The target is the dual specificity phosphatase Cdc25 from Phytophthora citrophthora, possibly a single domain of it, and the binder is a nanobody; residues are numbered sequentially along each chain.

Target sequence: MPTPEELHGVERISVNDLARVLRSDAESPVIVDVRDEDFELEGHIVNAEHVPSGAFNDDAAVDALVAKFGNKLEIIFHCGHSVTRGPACALRFIERAEAAGVKPHVCILDGGFADFAEVRGLPEEL

Starting nanobody, the first reference: QVQLQESGGGLVQPGGSLRLSCIASGRDINLRSMGWFRQVPGKERTFVSGIRWSSGDQYYVNSVKGRFTISRDRAKNTVYLQMNSLKPEDTAVYYCAAATPDDDEIYWGQGTQVTVSS

The two are predicted to dock like this:
Amino acid sequence: MPTPEELHGVERISVNDLARVLRSDAESPVIVDVRDEDFELEGHIVNAEHVPSGAFNDDAAVDALVAKFGNKLEIIFHCGHSVTRGPACALRFIERAEAAGVKPHVCILDGGFADFAEVRGLPEEL
Amino acid sequence: QVQLQESGGGLVQPGGSLRLSCIASGRDINLRSMGWFRQVPGKERTFVSGIRWSSGDQYYVNSVKGRFTISRDRAKNTVYLQMNSLKPEDTAVYYCAAATPDDDEIYWGQGTQVTVSS
């Protein structure tokens, strides 16, 4: 479990702010959903990239994600509640991005999918 | 802990119907979602249909839309899958799945075989 010290300085984005971005004409952020089968059973944010959290234990796998997404405007990580898995995966991505000499804009979705799913009218799909 | 038990599988001819049931049991059960996945030997388990427990909102993979109907009985902690117009490609082991608001685990049943054959 990431400590408060490890998460210091890692930006969190609210569901309401994400909703505003998703409804706009602006370039969409990359959304990385680190859940498992609950991605499908409970639905997910439209266009979310599904990367189960177990993949983040492998440096080579995280390096591949950094290569794919490391220069995007904004990368948002979440799990069910964004307490453990989402924050841990975000920190792993930041660590490997720094090792690769890049500094991506990484956020954690505050409240995770659980809070996202409670807001009516937000785009989600099964 | 949630325990799931499926029933209702069997052998049916193409165009036939089956109704699967899955009952959830355990101490102080609080369900968020229930649903069905299916698995063909040698392939990964894939999503079929789900239902959000409180709202009753229903979700389906495209290949079963219009043929399968998911429903629930909240008093019995039971989910059903009515499968109509069955095709040979629907042949699989069907697994019940459940999620609770209290943790991030998905609970699984043991599976029930559905075989669609002439």

Every structure and every binding effect described here was computed, not measured, and would need experiments to confirm it.

The first step combined Ser33Phe in CDR1 with Arg52His in CDR2, and the modelled interaction became much weaker. In the reference, Ser33 made only light contact with the target's Leu41 and Glu42. Arg52 did more: its side chain hydrogen-bonded to the backbone of the target's Glu42 and formed a salt bridge with the target's Glu124. The variant could not be placed reliably, so its new contacts are unknown. A likely factor is that histidine, shorter and mostly uncharged, replaces arginine's charge poorly, but Phe33 may have contributed as much. The reference stayed as it was.

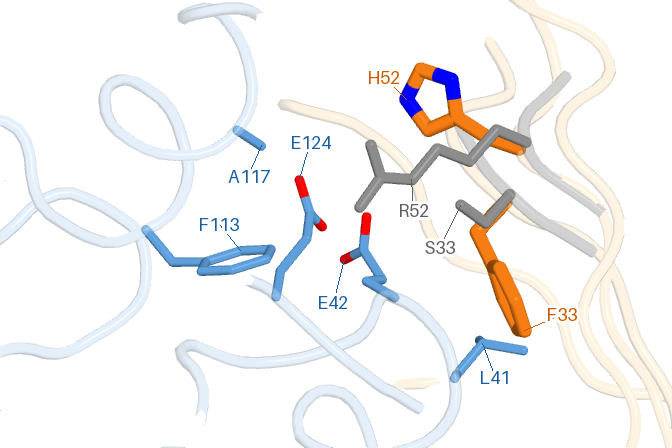
Ser33Phe/Arg52His laid onto the reference pose, near target residues Leu41, Glu42 and Glu124 (old side chains gray, new ones orange, target residues blue). Throughout, dashed lines are the polar contacts of just the one model drawn; the discussion ignores those that don't recur across predictions.

Next came Arg32Tyr in CDR1 together with Ala98Val in CDR3. This pair also weakened the modelled interaction, though less severely, and was not kept. Arg32 had lain against the target's Glu42 and paired with it in a salt bridge, while Ala98 just grazed the target's Leu41. No trustworthy position emerged for either new side chain. Tyrosine is neutral, so losing the charge pairing with Glu42 probably cost something; the share due to the bulkier Val98 cannot be separated.

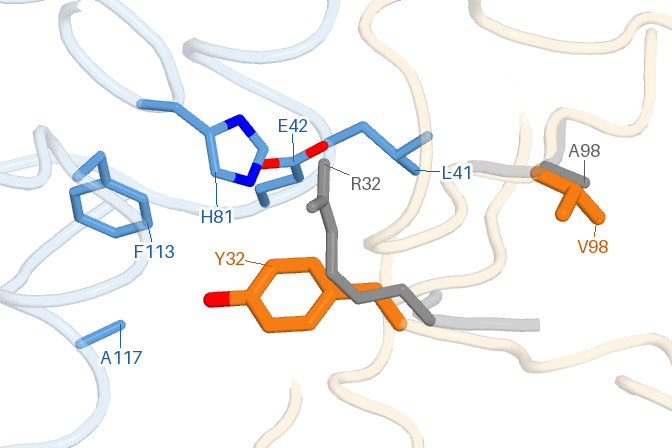
Arg32Tyr/Ala98Val, with target residues Leu41, Glu42 and His81 among those drawn.

Ser33Gln in CDR1 and Asp104Glu in CDR3 were then tried together, and the prediction was again a much weaker interaction. Asp104 had held a salt bridge to the target's Arg85, and Ser33 had its slight contact with the target's Leu41 and Glu42. Glutamate keeps the negative charge of aspartate but is longer, so charge alone evidently did not rescue the pair. With no dependable model of the variant, the step could not say which of the two substitutions did the harm. The reference was unchanged.

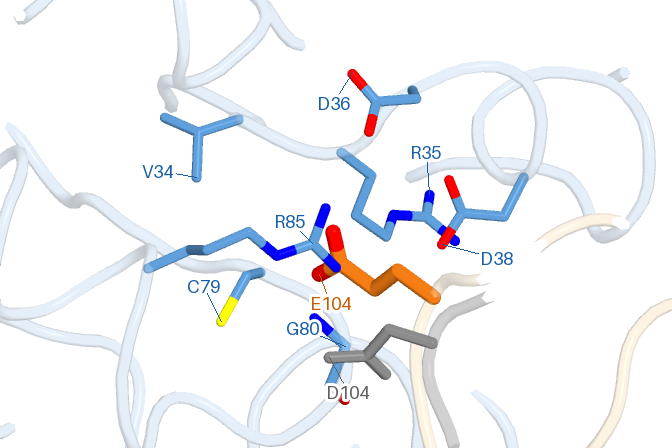
Asp104Glu laid onto the reference pose, with target residues Arg85, Gly80 and Asp38 among those drawn.

Two neighbouring CDR1 positions changed in the following step, Ser33Met and Gly35Tyr. Much weaker, said the model, and the reference was retained. Both original residues are small and sat lightly against the target, Ser33 at Leu41 and Glu42, Gly35 at Leu41. Where the larger replacements would settle was not resolved. The plainest inference is that there was too little room for the added bulk, whether at one position or both.

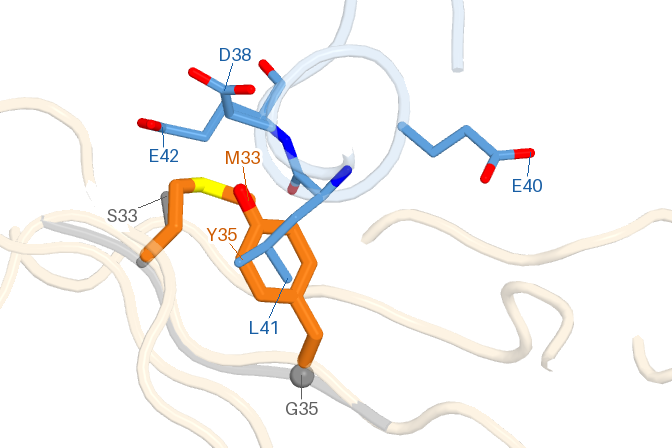
Ser33Met/Gly35Tyr laid onto the reference pose, beside target residues Leu41, Glu42, Asp38 and Glu40.

Ser33Ile, paired with Ala98Met in CDR3, fared no better: the modelled interaction was much weaker and the reference stood. Ser33 and Ala98 both had light contact with the target's Leu41, and Ser33 also touched Glu42. Adding greasy surface near a leucine might sound helpful, yet the variant had no reliable pose. Both new side chains are considerably larger than the old ones, so crowding is a reasonable suspicion, though not one the contacts can prove.

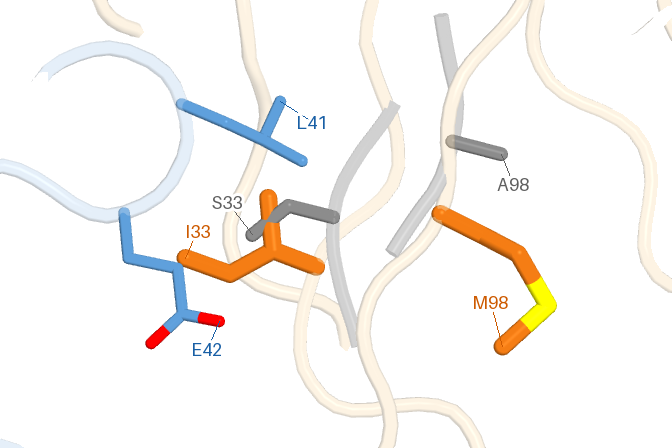
Ser33Ile/Ala98Met, with target residues Leu41 and Glu42.

Tyr59Glu in CDR2 was combined with Ala97Ser in CDR3, and the interaction was predicted to be much weaker. Tyr59 had rested on the target's Leu126, while Ala97 made a faint contact with the target's Leu41. What replaced those contacts could not be read from the model. Glutamate brings a negative charge to a part of the target that already carries acidic residues, Glu42 and Glu124 among them, so repulsion probably played a part. Ser97 was not tested separately, and neither substitution was carried forward.

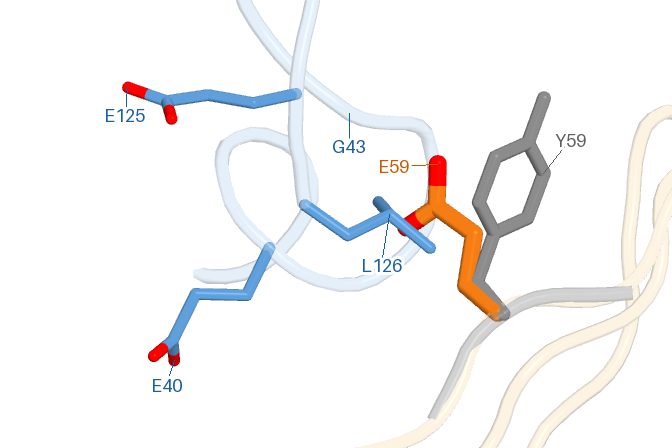
Tyr59Glu laid onto the reference pose, near target residues Leu126, Glu125, Gly43 and Glu40.

Ser33Gln was next made alone in CDR1. Even by itself it left the modelled interaction much weaker, and the reference kept its serine. This sheds light on the earlier pairing with Asp104Glu: the glutamine was enough to cause a large predicted loss, so that result says little about Glu104. Serine and glutamine are both polar and uncharged. Size is therefore the likelier problem where Ser33 meets the target's Leu41 and Glu42, although the variant's own contacts remained unclear.

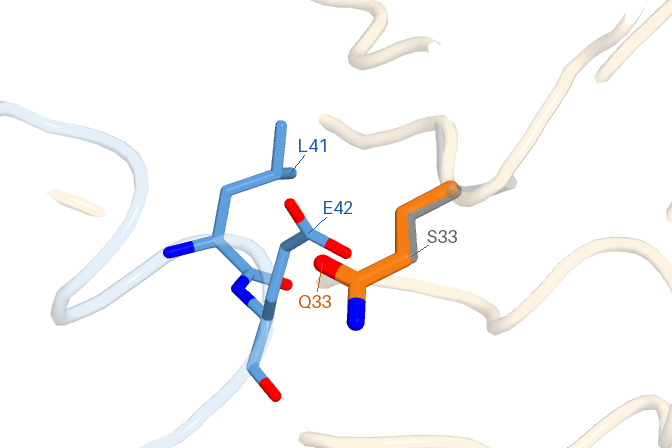
Ser33Gln laid onto the reference pose, beside target residues Leu41 and Glu42.

Arg32Met in CDR1 joined Ile106Gly in CDR3, and the modelled interaction dropped far below that of the reference, which was kept. The step removed two different kinds of contact. Arg32 had its salt bridge with the target's Glu42, and Ile106 lay against the target's Asp38 and Leu41. Methionine has no charge to offer Glu42, and glycine has no side chain to cover Leu41. Both losses probably mattered, in proportions that remain unknown.

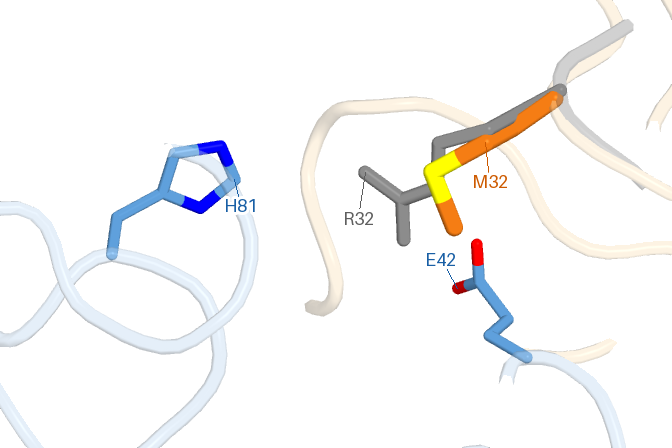
Arg32Met laid onto the reference pose, near target residues Glu42 and His81.

Ser33Arg in CDR1 and Arg52Tyr in CDR2 were then introduced together, to a much weaker predicted interaction. The pair moved a positive charge from one loop to another without preserving what Arg52 had done: hydrogen bonding to the backbone of the target's Glu42 and forming a salt bridge with the target's Glu124. Tyrosine cannot replace that salt bridge. Arg33 is also far larger than serine, and no confident arrangement was found for either residue. The reference did not change.

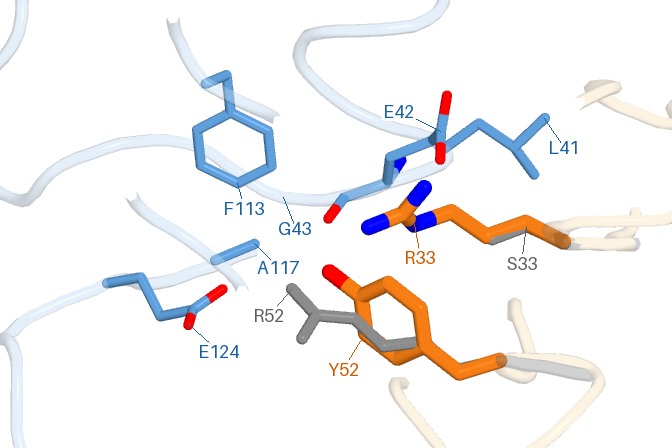
Ser33Arg/Arg52Tyr laid onto the reference pose, with target residues Glu42, Gly43 and Glu124 among those drawn.

Arg32Lys in CDR1 came with Ile106Asn in CDR3, and once more the model predicted a much weaker interaction. Lysine keeps the positive charge that Arg32 had directed at the target's Glu42, so loss of charge at that position is not the explanation. Asparagine, however, puts a polar group where Ile106 had covered the target's Asp38 and Leu41, which may be the larger fault. That remains an inference, since the two substitutions were never separated and the pose was unreliable. The reference stayed.

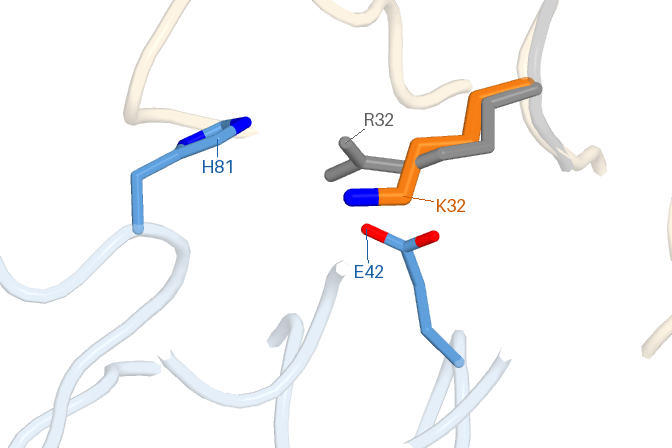
Arg32Lys laid onto the reference pose, near target residues Glu42 and His81.

Ser33Trp, a single substitution in CDR1, made the modelled interaction much weaker. Tryptophan is the largest side chain available, and it replaced a serine that only skimmed the target's Leu41 and Glu42. As with glutamine alone, nothing else had changed, so the predicted loss belongs to position 33. Lack of space is the simplest reading, although the model did not show where the tryptophan would go. Ser33 remained in the reference.

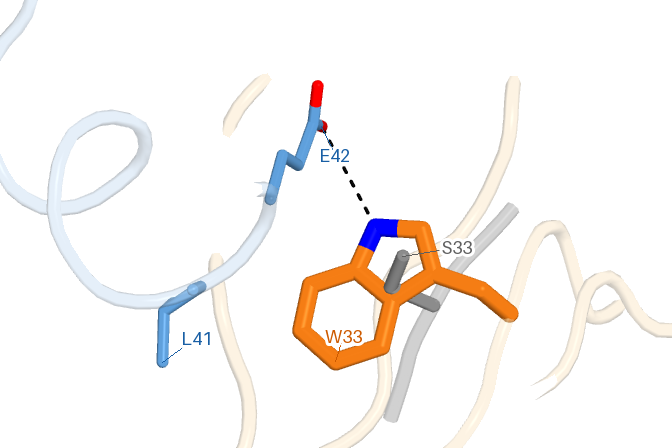
Ser33Trp, with target residues Leu41 and Glu42.

With Arg52Phe in CDR2 and Ala97Leu in CDR3, the modelled interaction was weaker, by a plain rather than a large margin, and the pair was dropped. Phenylalanine can neither hydrogen-bond through its side chain to the backbone of the target's Glu42 nor pair with the charge of Glu124, both of which Arg52 had done. That probably accounts for part of the loss. Leu97, in place of an alanine lightly touching the target's Leu41, may account for some too.

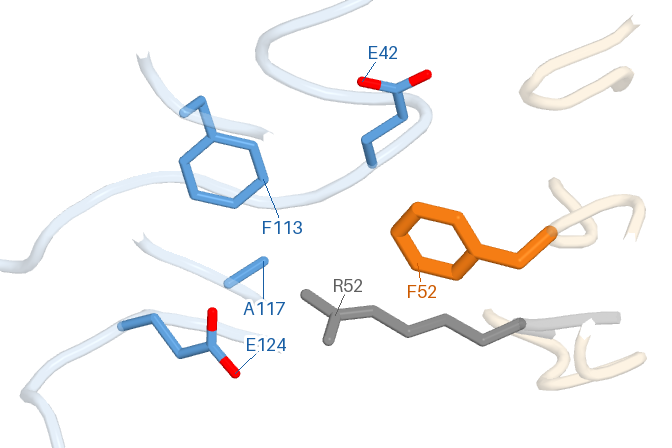
Arg52Phe, with target residues Glu42, Glu124, Phe113 and Ala117.

Arg32Asn in CDR1 and Ser54Lys in CDR2 left the modelled interaction essentially unchanged, and the reference was not replaced. Asn32 kept only a slight contact with the target's Glu42, having given up the arginine's salt bridge. Ser54 had no steady contact with the target, and neither did Lys54. The contacts alone would suggest a loss, so they do not explain the even result. Perhaps the added positive charge of Lys54 compensated at a distance; perhaps Arg32 mattered less than its salt bridge implied.

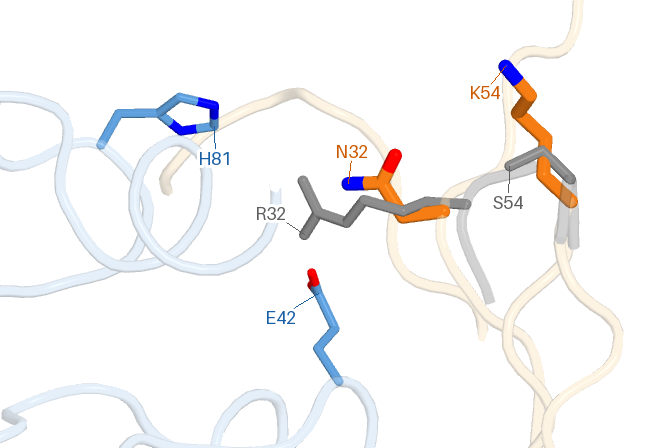
Arg32Asn/Ser54Lys, near target residues Glu42 and His81.

Ala99Leu and Asp102Glu, both in CDR3, were tested together, and the modelled interaction became stronger. Both were carried forward into a new reference. Ala99 had lain against the target's Glu42 alone; Leu99 covered Asp38, Leu41 and Glu42. The larger hydrophobic side chain probably helped by meeting Leu41. Residue 102 had no steady contact with the target before or after, so nothing visible argues for a contribution from Glu102, but it was not tested separately.

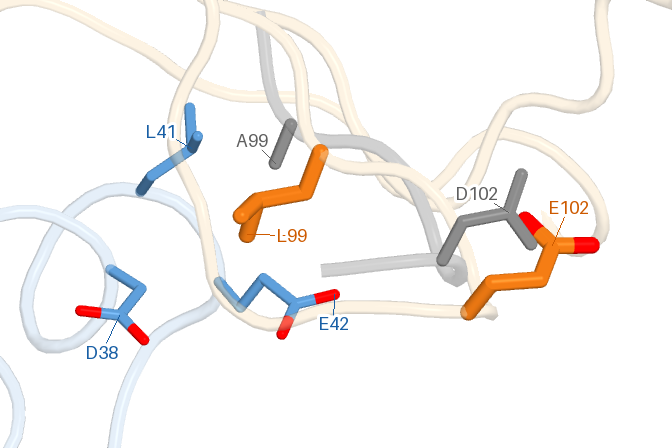
Ala99Leu/Asp102Glu, with target residues Asp38, Leu41 and Glu42.

Tyr59Lys in CDR2 was made alone on that reference, and the predicted interaction gained strength again. Lys59 was kept. Where the tyrosine had met only the target's Leu126, the lysine lay along Glu42, Gly43 and Leu126. Its positive charge suits the acidic surroundings, which would also fit the poor showing of the step containing Glu59. In the same model, the binder's Arg32 gained a contact with the target's Ala114.

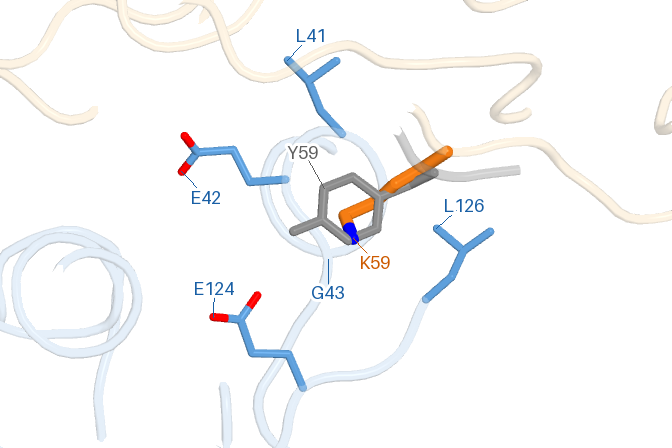
Tyr59Lys, with target residues Glu42, Gly43 and Leu126 among those drawn.

Gly35Ser in CDR1 was joined by Gly50Arg in CDR2, and the modelled interaction turned out much weaker than that of the updated reference, which was retained. Both glycines had only brushed the target's Leu41. Arginine is a very large addition at position 50, and even serine adds a side chain where glycine has none. Crowding is therefore the probable cause, with Arg50 the more obvious suspect, but no reliable pose was available to confirm it.

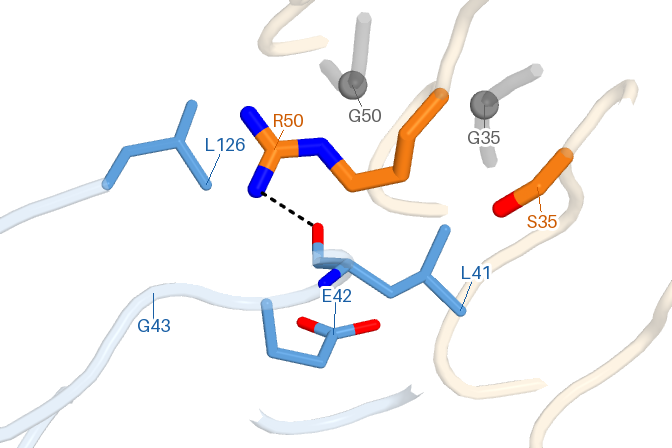
Gly35Ser/Gly50Arg, with target residues Leu41, Glu42, Gly43 and Leu126.

Gly35Phe in CDR1 and Arg52Val in CDR2 produced another much weaker modelled interaction, and neither was adopted. Valine is short and uncharged, so it cannot reproduce Arg52's salt bridge with the target's Glu124 or its side-chain hydrogen bond to the backbone of Glu42. Phe35, meanwhile, put a large ring where glycine had lightly touched the target's Leu41. Either change could plausibly have done the damage, and the unresolved pose does not apportion it.

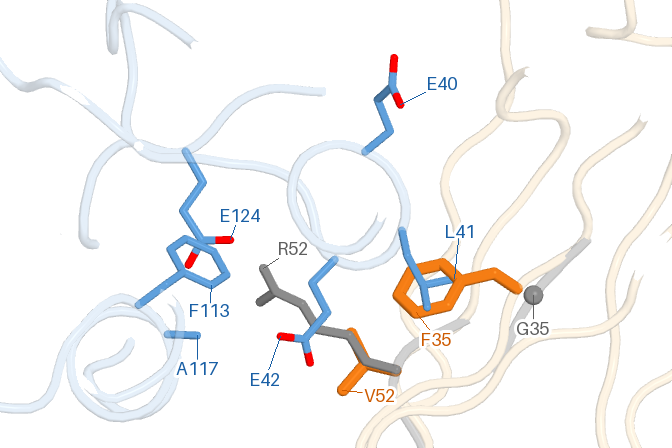
Gly35Phe/Arg52Val laid onto the reference pose, with target residues Leu41, Glu42 and Glu124 among those drawn.

Met34Ser in CDR1 and Pro101Thr in CDR3 together made the modelled interaction stronger, and both entered the reference. Their own contacts hardly moved: residue 34 still touched the target's Leu41 lightly, and the backbone of residue 101 still hydrogen-bonded to the target's His81. Elsewhere, the binder's Ser54 gained a hydrogen bond to the target's Glu118, while Arg32 no longer lay against Glu42. That new bond may have helped, but the contacts do not show how the substitutions brought it about.

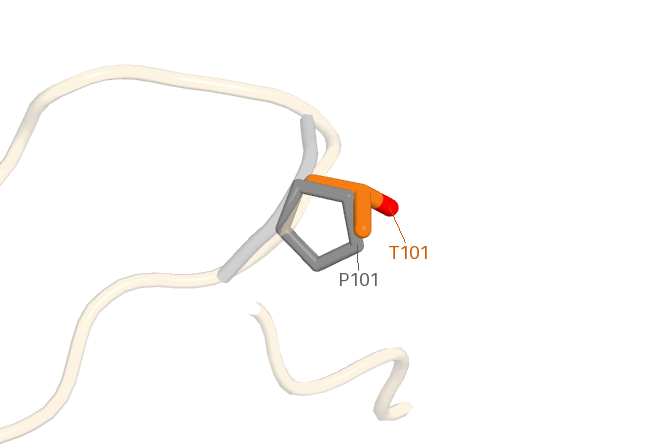
Pro101Thr, with no target residue close enough to be drawn.

That last reference was the overall best. It carries Met34Ser, Tyr59Lys, Ala99Leu, Pro101Thr and Asp102Glu, and its interaction was predicted to be far stronger than the starting design's, with moderate confidence in the modelled interface.

Final sequence: QVQLQESGGGLVQPGGSLRLSCIASGRDINLRSSGWFRQVPGKERTFVSGIRWSSGDQKYVNSVKGRFTISRDRAKNTVYLQMNSLKPEDTAVYYCAALTTEDDEIYWGQGTQVTVSS

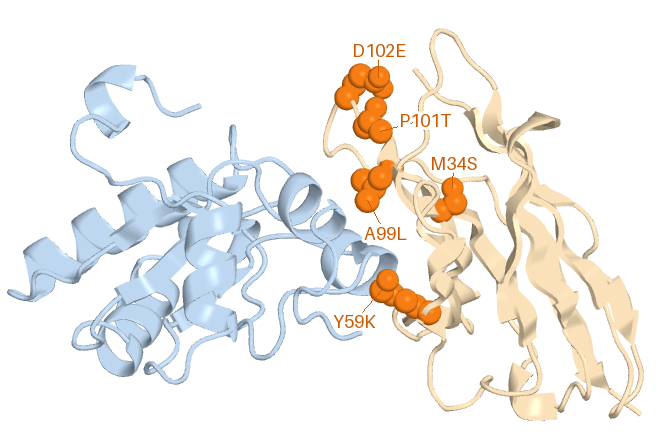
The whole final complex, target pale blue and binder pale orange, with the side chains that differ from the start shown as orange spheres.

Taken together, the predictions favor a binder that offers positive charge to the target's acidic residues and compact hydrophobic cover to Leu41. Arg52 is the clearest charged anchor, reaching both Glu42 and Glu124; His, Tyr, Phe and Val all accompanied losses there, though always beside a second substitution. Lysine at position 59 is better supported, having been tested alone, and the predictions advise against a negative charge there. Arg32 pairs with Glu42 in the final model, yet the unchanged result with Asn32 and Lys54 leaves its importance open.

Position 33 should stay small. Every replacement tried was larger and did much worse, including Gln and Trp on their own, and in the final model Ser33 hydrogen-bonds to Glu42. Gly35 and Gly50 probably need to remain small as well, though they were never changed singly. In CDR3, leucine at 99 seems well suited to Leu41, but extra bulk at 97 or 98 appeared only in losing pairs. Ile106 is best kept hydrophobic, with the caution that Gly and Asn were each tried alongside a change at Arg32.

Asp104 deserves to be kept for its salt bridge with Arg85 and its contacts with Gly80 and His81; glutamate there has not had a fair test. Phe37, Phe47 and Trp108, framework residues that were never varied, supply further hydrophobic contact around Glu37, Glu40, Leu41 and Leu126, and are sensibly left alone. Ser54, with its hydrogen bond to Glu118, and Thr101, whose backbone bonds to His81, complete the favored pattern.